Engineer: The site on this target, the addiction module antidote protein from Pseudomonadota, mixes leucines and a phenylalanine with polar and charged residues. How does a small helical binder cover the greasy side chains while accommodating the polar ones?

The target is: MAEKLLDLDLADLLTSKAGIKVFLADAFETGDAKHIATALGVVARSKGMSKIATATGLNREQLYKSLSGTGNPTLETTLAVMKALDLSLAPAKLKKAA

The starting minibinder is: SEEEVKRLEKIEEELLKEFKKELEKVKSLKGEEAYRELKRIFLKYKDMVDELGKKAQSEKAKLVVEIMLVKLIRDFIKALLEVAAQ

The predicted pose of the binder on its target:
């Protein structure tokens, strides 16, 4: 529904490596799973969803749904997508508490 | 120039503040009307950022403008998700 009403693909606007890096960093800082999933979806579409689907072994439709604002990707899906984007997930040490 | 970068950074701060203020007005809207208004607001500010990008002369100024667009997209996604949660 939202995508038909918008007729706007944010992936077309986010094409530089530097911009993508800042975009993903901002998304992860929110700590909001839906925001993070949406941001990964924008970047995956910017890189080419067919390429991401091939690299992850996942169906394109499943990727679109899971990486949407209404999706809740599994940890396995999230890690597979991040790996296809040349990213990894790691804990960060808390500076003030440490 | 450094004057150009400083001017753009001030414009960025004011532009993002006004953008967020306009996005807040969408909270009184629901459904299709909310999504249409969000799109209208985003494209209005995207056009402003695009014009700034055309005028940017230094590489540092072009980077500032690029980050403006990234921040617009971030705040737009937040607004879309808030509407979807209604």
């Amino acid at each position: 529904m939202a995508e038909k009403l918008l007729d706007l693909d944010l992936a077309d606007l986010l094409t530089s490596k530097a911009g993508i890096k800042v975009f993903l960093a901002d998304a992860f800082e929110t700590g909001d799973a839906k925001h993070i999933a949406t941001a990964l979806g924008v970047v995956a579409r910017s890189k080419g969803m067919s390429k991401i689907a091939t690299a992850t072994g996942l169906n394109r439709e499943q990727l679109y749904k899971s990486l949407s604002g209404t999706g809740n990707p599994t940890l396995e899906t999230t890690l597979a997508v991040m790996k296809a984007l040349d990213l990894s997930l790691a804990p960060a040490k808390l500076k003030k508490a440490a | 120039s450094e004057e150009e970068v400083k001017r753009l950074e001030k414009i960025e701060e004011e532009l993002l503040k006004e953008f967020k203020k306009e996005l807040e007005k969408v909270k009184s809207l629901k459904g299709e009307e909310a999504y249409r208004e969000l799109k209208r607001i985003f494209l209005k500010y995207k056009d402003m950022v695009d014009e700034l990008g055309k005028k940017a002369q230094s590489e540092k100024a072009k980077l500032v403008v690029e980050i403006m667009l990234v921040k617009l997209i971030r705040d737009f996604i937040k607004a879309l998700l808030e509407v979807a949660a209604q």

Analyst: Its second and third helices face that site. All structures and binding effects here come from a structure prediction model, not from laboratory measurement. Each candidate is compared with the baseline, the best design so far.

Engineer: What does L81→T do in the binder's third helix?

Analyst: It is predicted to bind far worse. L81 rests against target K34, H35 and G69, whereas threonine leaves the model without a reliable placement. A short polar side chain probably cannot cover that patch.

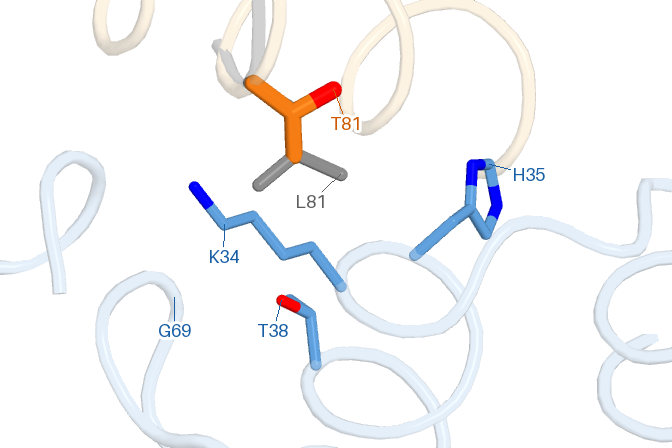
L81→T near target K34, H35, T38 and G69, with the old side chain gray, the new one orange and target residues blue. Here and below, any dashes link polar atoms that lie close in one sampled model; some don't hold up in repeat predictions, and the text doesn't count them.

Engineer: And I73→S, R74→L and L81→Y together?

Analyst: That candidate is much less likely to bind, by the model, and has no dependable bound arrangement. Besides replacing L81, it removes the isoleucine touching target L10, L13 and F23 and the arginine salt-bridged to target D26. This comparison cannot apportion the blame.

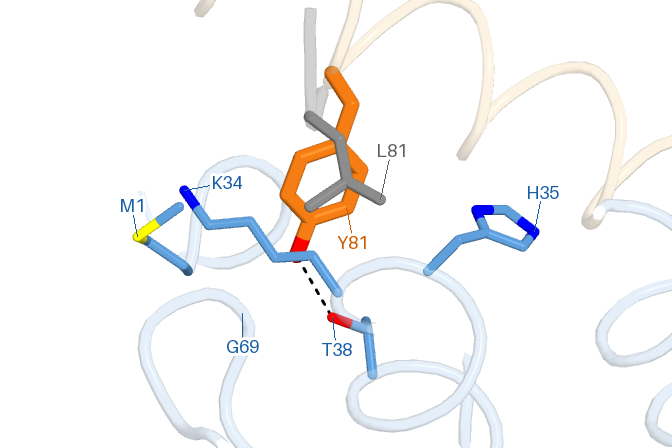
L81→Y with target M1, K34, H35, T38 and G69.

Engineer: What about I73→V alone?

Analyst: It is a poorer predicted binder. Valine, a carbon shorter, keeps target L10 and F23 but misses L13, suggesting that reach matters. Binder K71 also loses its salt bridge to target D26.

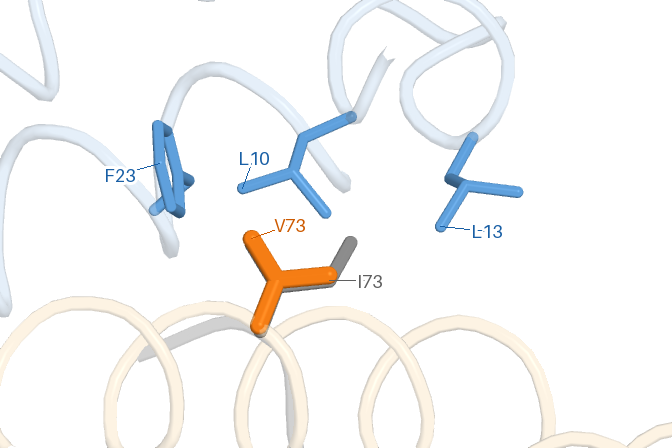
I73→V beside target L10, L13 and F23.

Engineer: How does K20→V fare, in the first helix?

Analyst: It is predicted to bind better and becomes the baseline. Neither residue touches the target consistently, so contacts don't explain the gain.

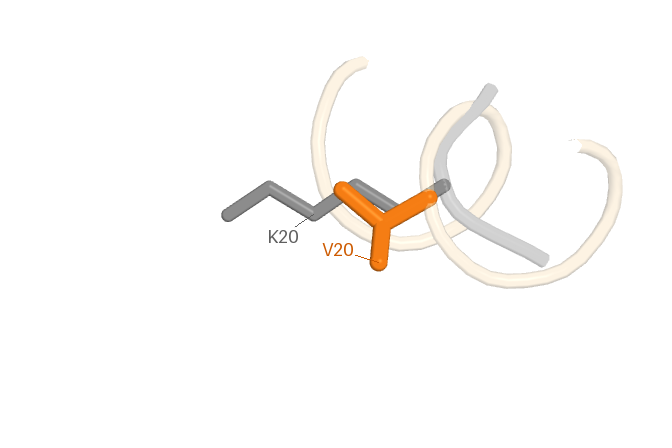
K20→V, with no target residue near enough to draw.

Engineer: And K46→F, in the second helix?

Analyst: Binding is much less likely, by the model. Both side chains meet target L13, but binder I67 loses target V22 and binder I73 loses target L13 and L14, although binder E66 gains target G19. The rigid ring may unsettle the neighbouring packing.

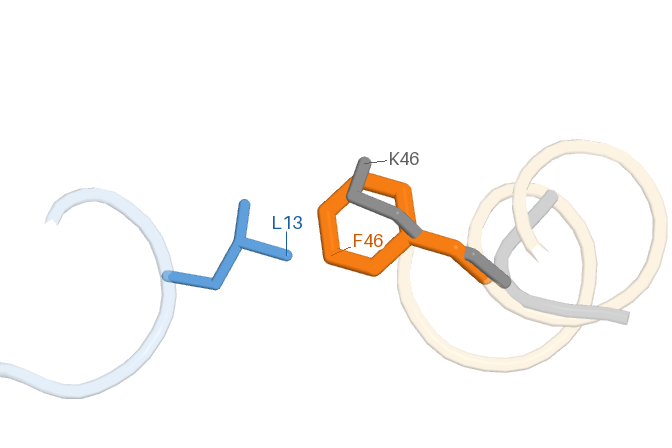
K46→F next to target L13.

Engineer: What does L81→Y do by itself?

Analyst: It makes a far poorer predicted binder, with no trustworthy placement. Tyrosine may be too bulky for leucine's spot against target K34, H35 and G69. Together with threonine's result, that suggests a need for a medium-sized nonpolar side chain.

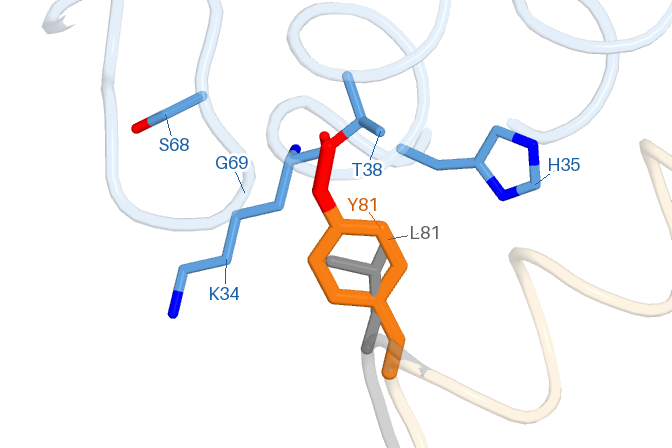
L81→Y among target K34, H35, T38, S68 and G69.

Engineer: And I73→V on the current baseline?

Analyst: Again it is predicted to bind worse. Isoleucine here reaches target L10, L13, L14 and F23, while valine retains only L10 and F23, apparently underfilling the hydrophobic patch.

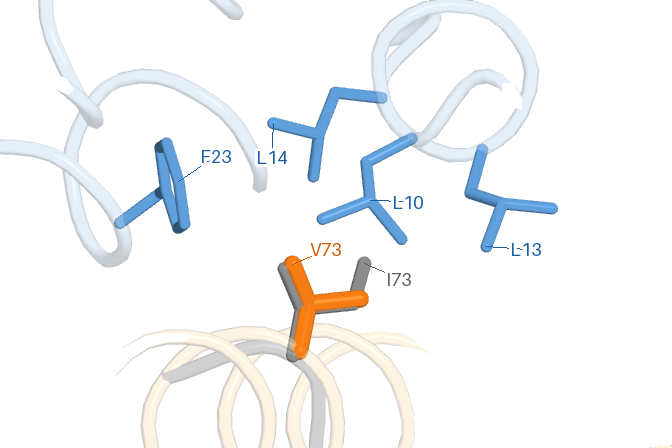
I73→V with target L10, L13, L14 and F23.

Engineer: What about I77→Y, a helical turn along?

Analyst: The candidate is far less likely to bind, by the model, which finds no convincing complex. I77 nestles among target L10, F23, H35 and T38, where a large ring with a hydroxyl probably lacks room.

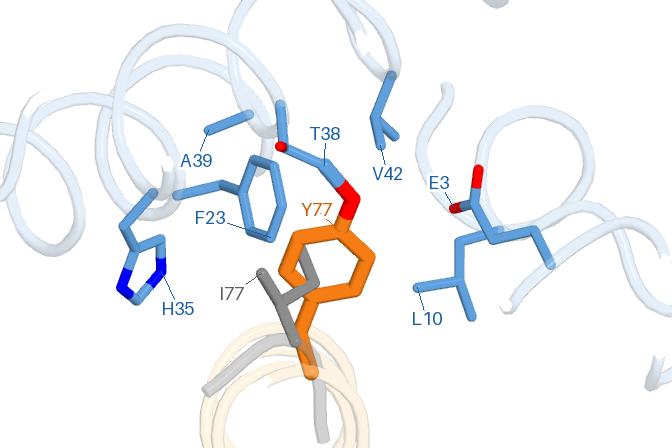
I77→Y amid target residues including L10, F23, H35 and T38.

Engineer: And its neighbour, K78→L?

Analyst: Predicted binding is much worse. Leucine presses against target H35, which lysine only grazes, but binder I77 loses that histidine and binder I73 loses target L14. The closer contact may come at the expense of the wider fit.

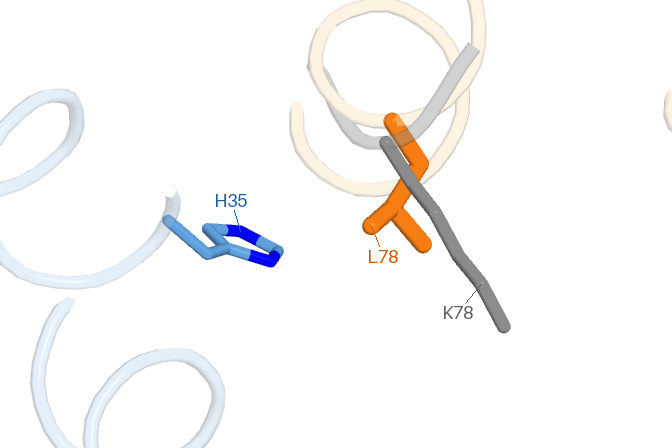
K78→L beside target H35.

Engineer: What happens with I73→M?

Analyst: This is a better predicted binder, and the edit is carried forward. Methionine touches the same target L10, L13, L14 and F23, though binder R74 loses its salt bridge to target D26. A longer, flexible chain plausibly fits this patch more snugly.

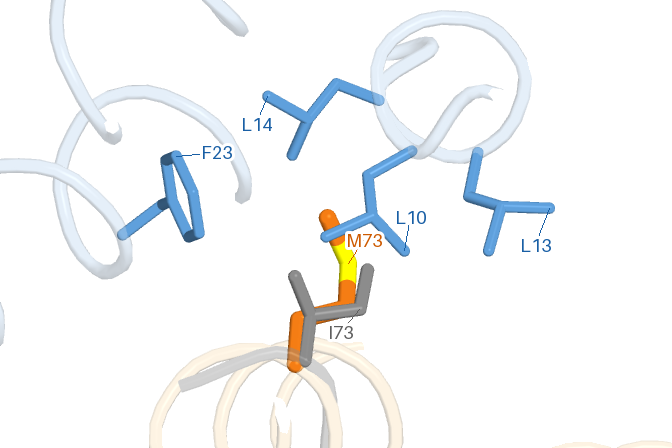
I73→M against target L10, L13, L14 and F23.

Engineer: And Y35→F, in the second helix?

Analyst: Predicted binding is about the same, so the baseline stays. Without the hydroxyl, the ring keeps target L6 and loses A2, a contact that seems to matter little.

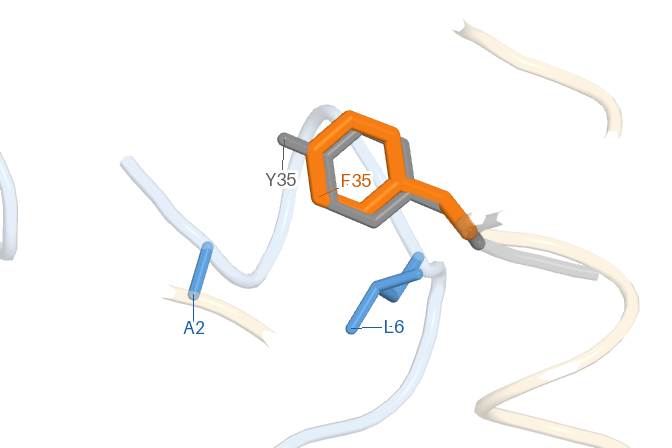
Y35→F near target A2 and L6.

Engineer: How about L63→F, in the third helix?

Analyst: It is about as likely to bind, by the model, and is not kept. Phenylalanine lies against target A18, which leucine only brushes, but alanine presumably offers little surface to bury.

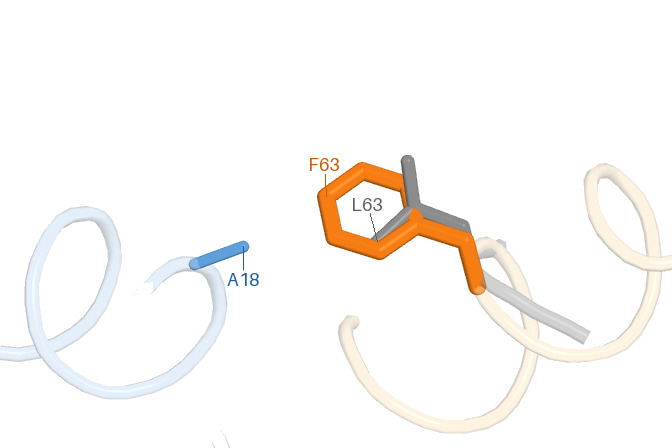
L63→F beside target A18.

Engineer: Suppose L63→F comes with V70→I and M73→I?

Analyst: That candidate is predicted to bind worse. Binder F63 meets target A18, binder I70 keeps valine's contacts with target G19, V22 and F23, and binder I73 loses target L14. Giving up methionine is a plausible cause, given the earlier comparison, but V70→I could contribute.

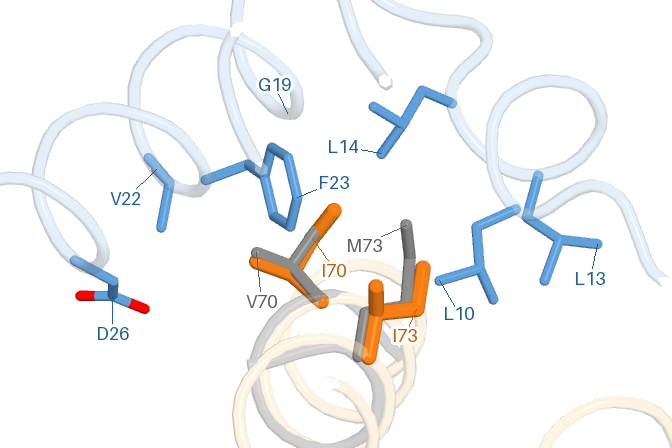
V70→I and M73→I with target L10, L13, L14, G19, V22, F23 and D26.

Engineer: What does I67→W do?

Analyst: It gives a much poorer predicted binder. Either side chain reaches target V22 from the third helix, but binder K71 stops resting against target D26. Tryptophan's bulk may shift how the helix sits.

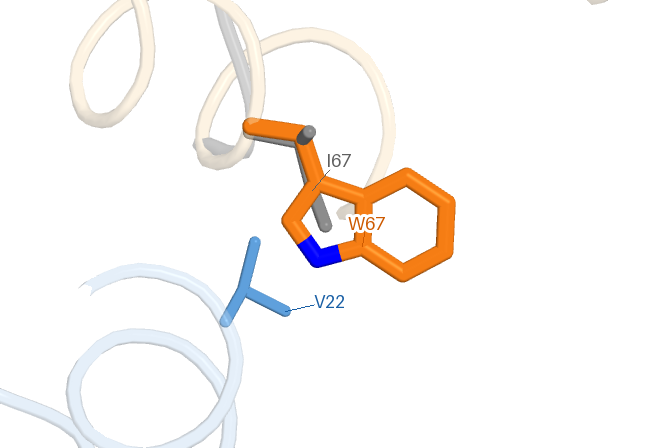
I67→W next to target V22.

Engineer: And L63→M?

Analyst: The prediction hardly moves, and the baseline stands. Like phenylalanine, methionine turns a glancing touch on target A18 into fuller contact without evident benefit.

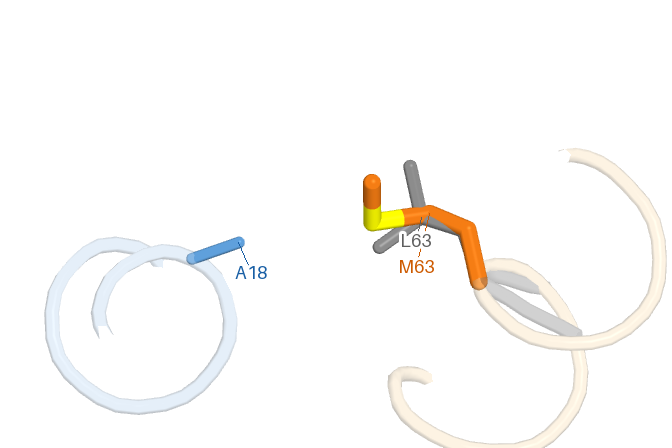
L63→M beside target A18.

Engineer: What about E66→L, on the same helix?

Analyst: It is predicted to bind about equally well, so glutamate stays. A hydrogen bond to target S16 gives way to contact with target A18 and G19. Target D26 gains binder V70 and the R74 salt bridge but loses packing from binder K71. Binder I67 leaves target V22, and binder V70 leaves target G19. These changes may cancel.

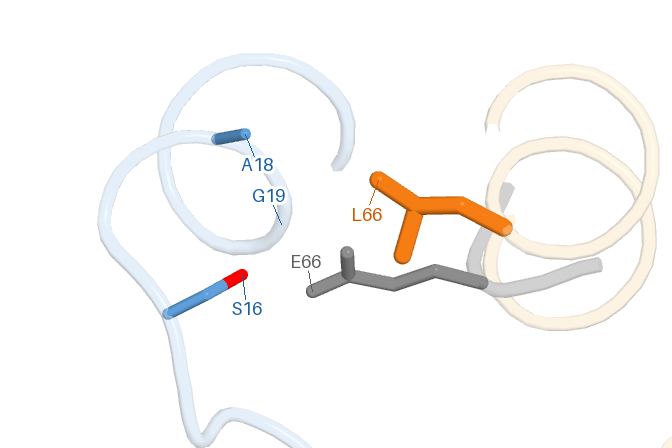
E66→L near target S16, A18 and G19.

Engineer: And R36→G, L63→Q and K71→H together?

Analyst: This candidate is more likely to bind, by the model, and becomes the baseline. In the second helix, G36 skims target K4 where arginine skims target L6. Binder Q63 has no consistent partner, and binder H71 trades lysine's salt bridge to target D26 for light contact with target V22 and D26. Meanwhile binder E32 gains target A2 and E3, hydrogen-bonding to the latter's backbone, as binder Y35 and K39 release target L6. The target's N-terminal segment appears to resettle, but no single edit can take the credit.

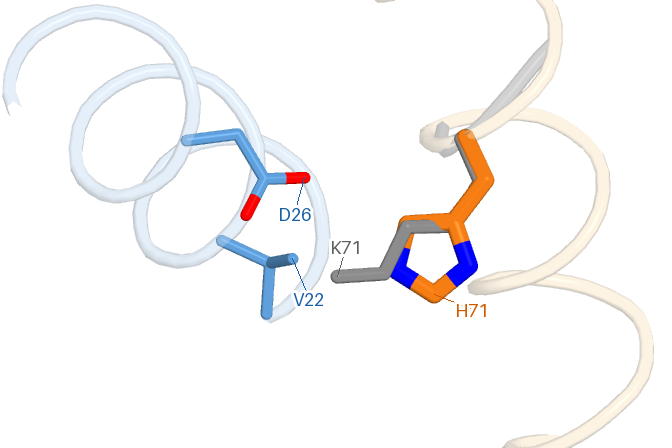
K71→H with target V22 and D26.

Engineer: Which design is best overall?

Analyst: That one, carrying K20→V, R36→G, L63→Q, K71→H and I73→M. It is predicted to bind far better than the start, with a confidently modelled interface.

Its sequence is: SEEEVKRLEKIEEELLKEFVKELEKVKSLKGEEAYGELKRIFLKYKDMVDELGKKAQSEKAKQVVEIMLVHLMRDFIKALLEVAAQ

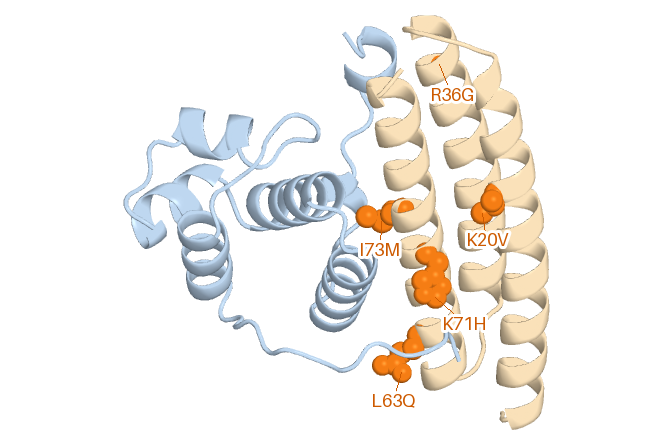
The final complex, with the target pale blue, the binder pale orange and side chains that differ from the start as orange spheres.

Engineer: So what does this target want from a binder?

Analyst: The predictions favor a closely fitted nonpolar stripe on the binder's third helix. Position 73 prefers methionine to isoleucine, and isoleucine to valine, against target L10, L13, L14 and F23. Binder I77 and L81 extend that stripe toward target H35, binder I67 and V70 cover target V22, and binder F42 and F76 cover target L8 and L10.

Polar residues border it in the final model. Binder R74 pairs with target D26, binder K39 with target D7 and binder E66 with target S16, though that last bond appears replaceable. Binder E32 hydrogen-bonds to the target's N-terminal backbone.

The predictions argue against shrinking binder positions 73 or 81, placing bulky aromatics at 46, 67, 77 or 81, or swapping K78 for leucine. Extra nonpolar contact at position 63 earns no clear gain, so fit appears to matter more than added greasy surface.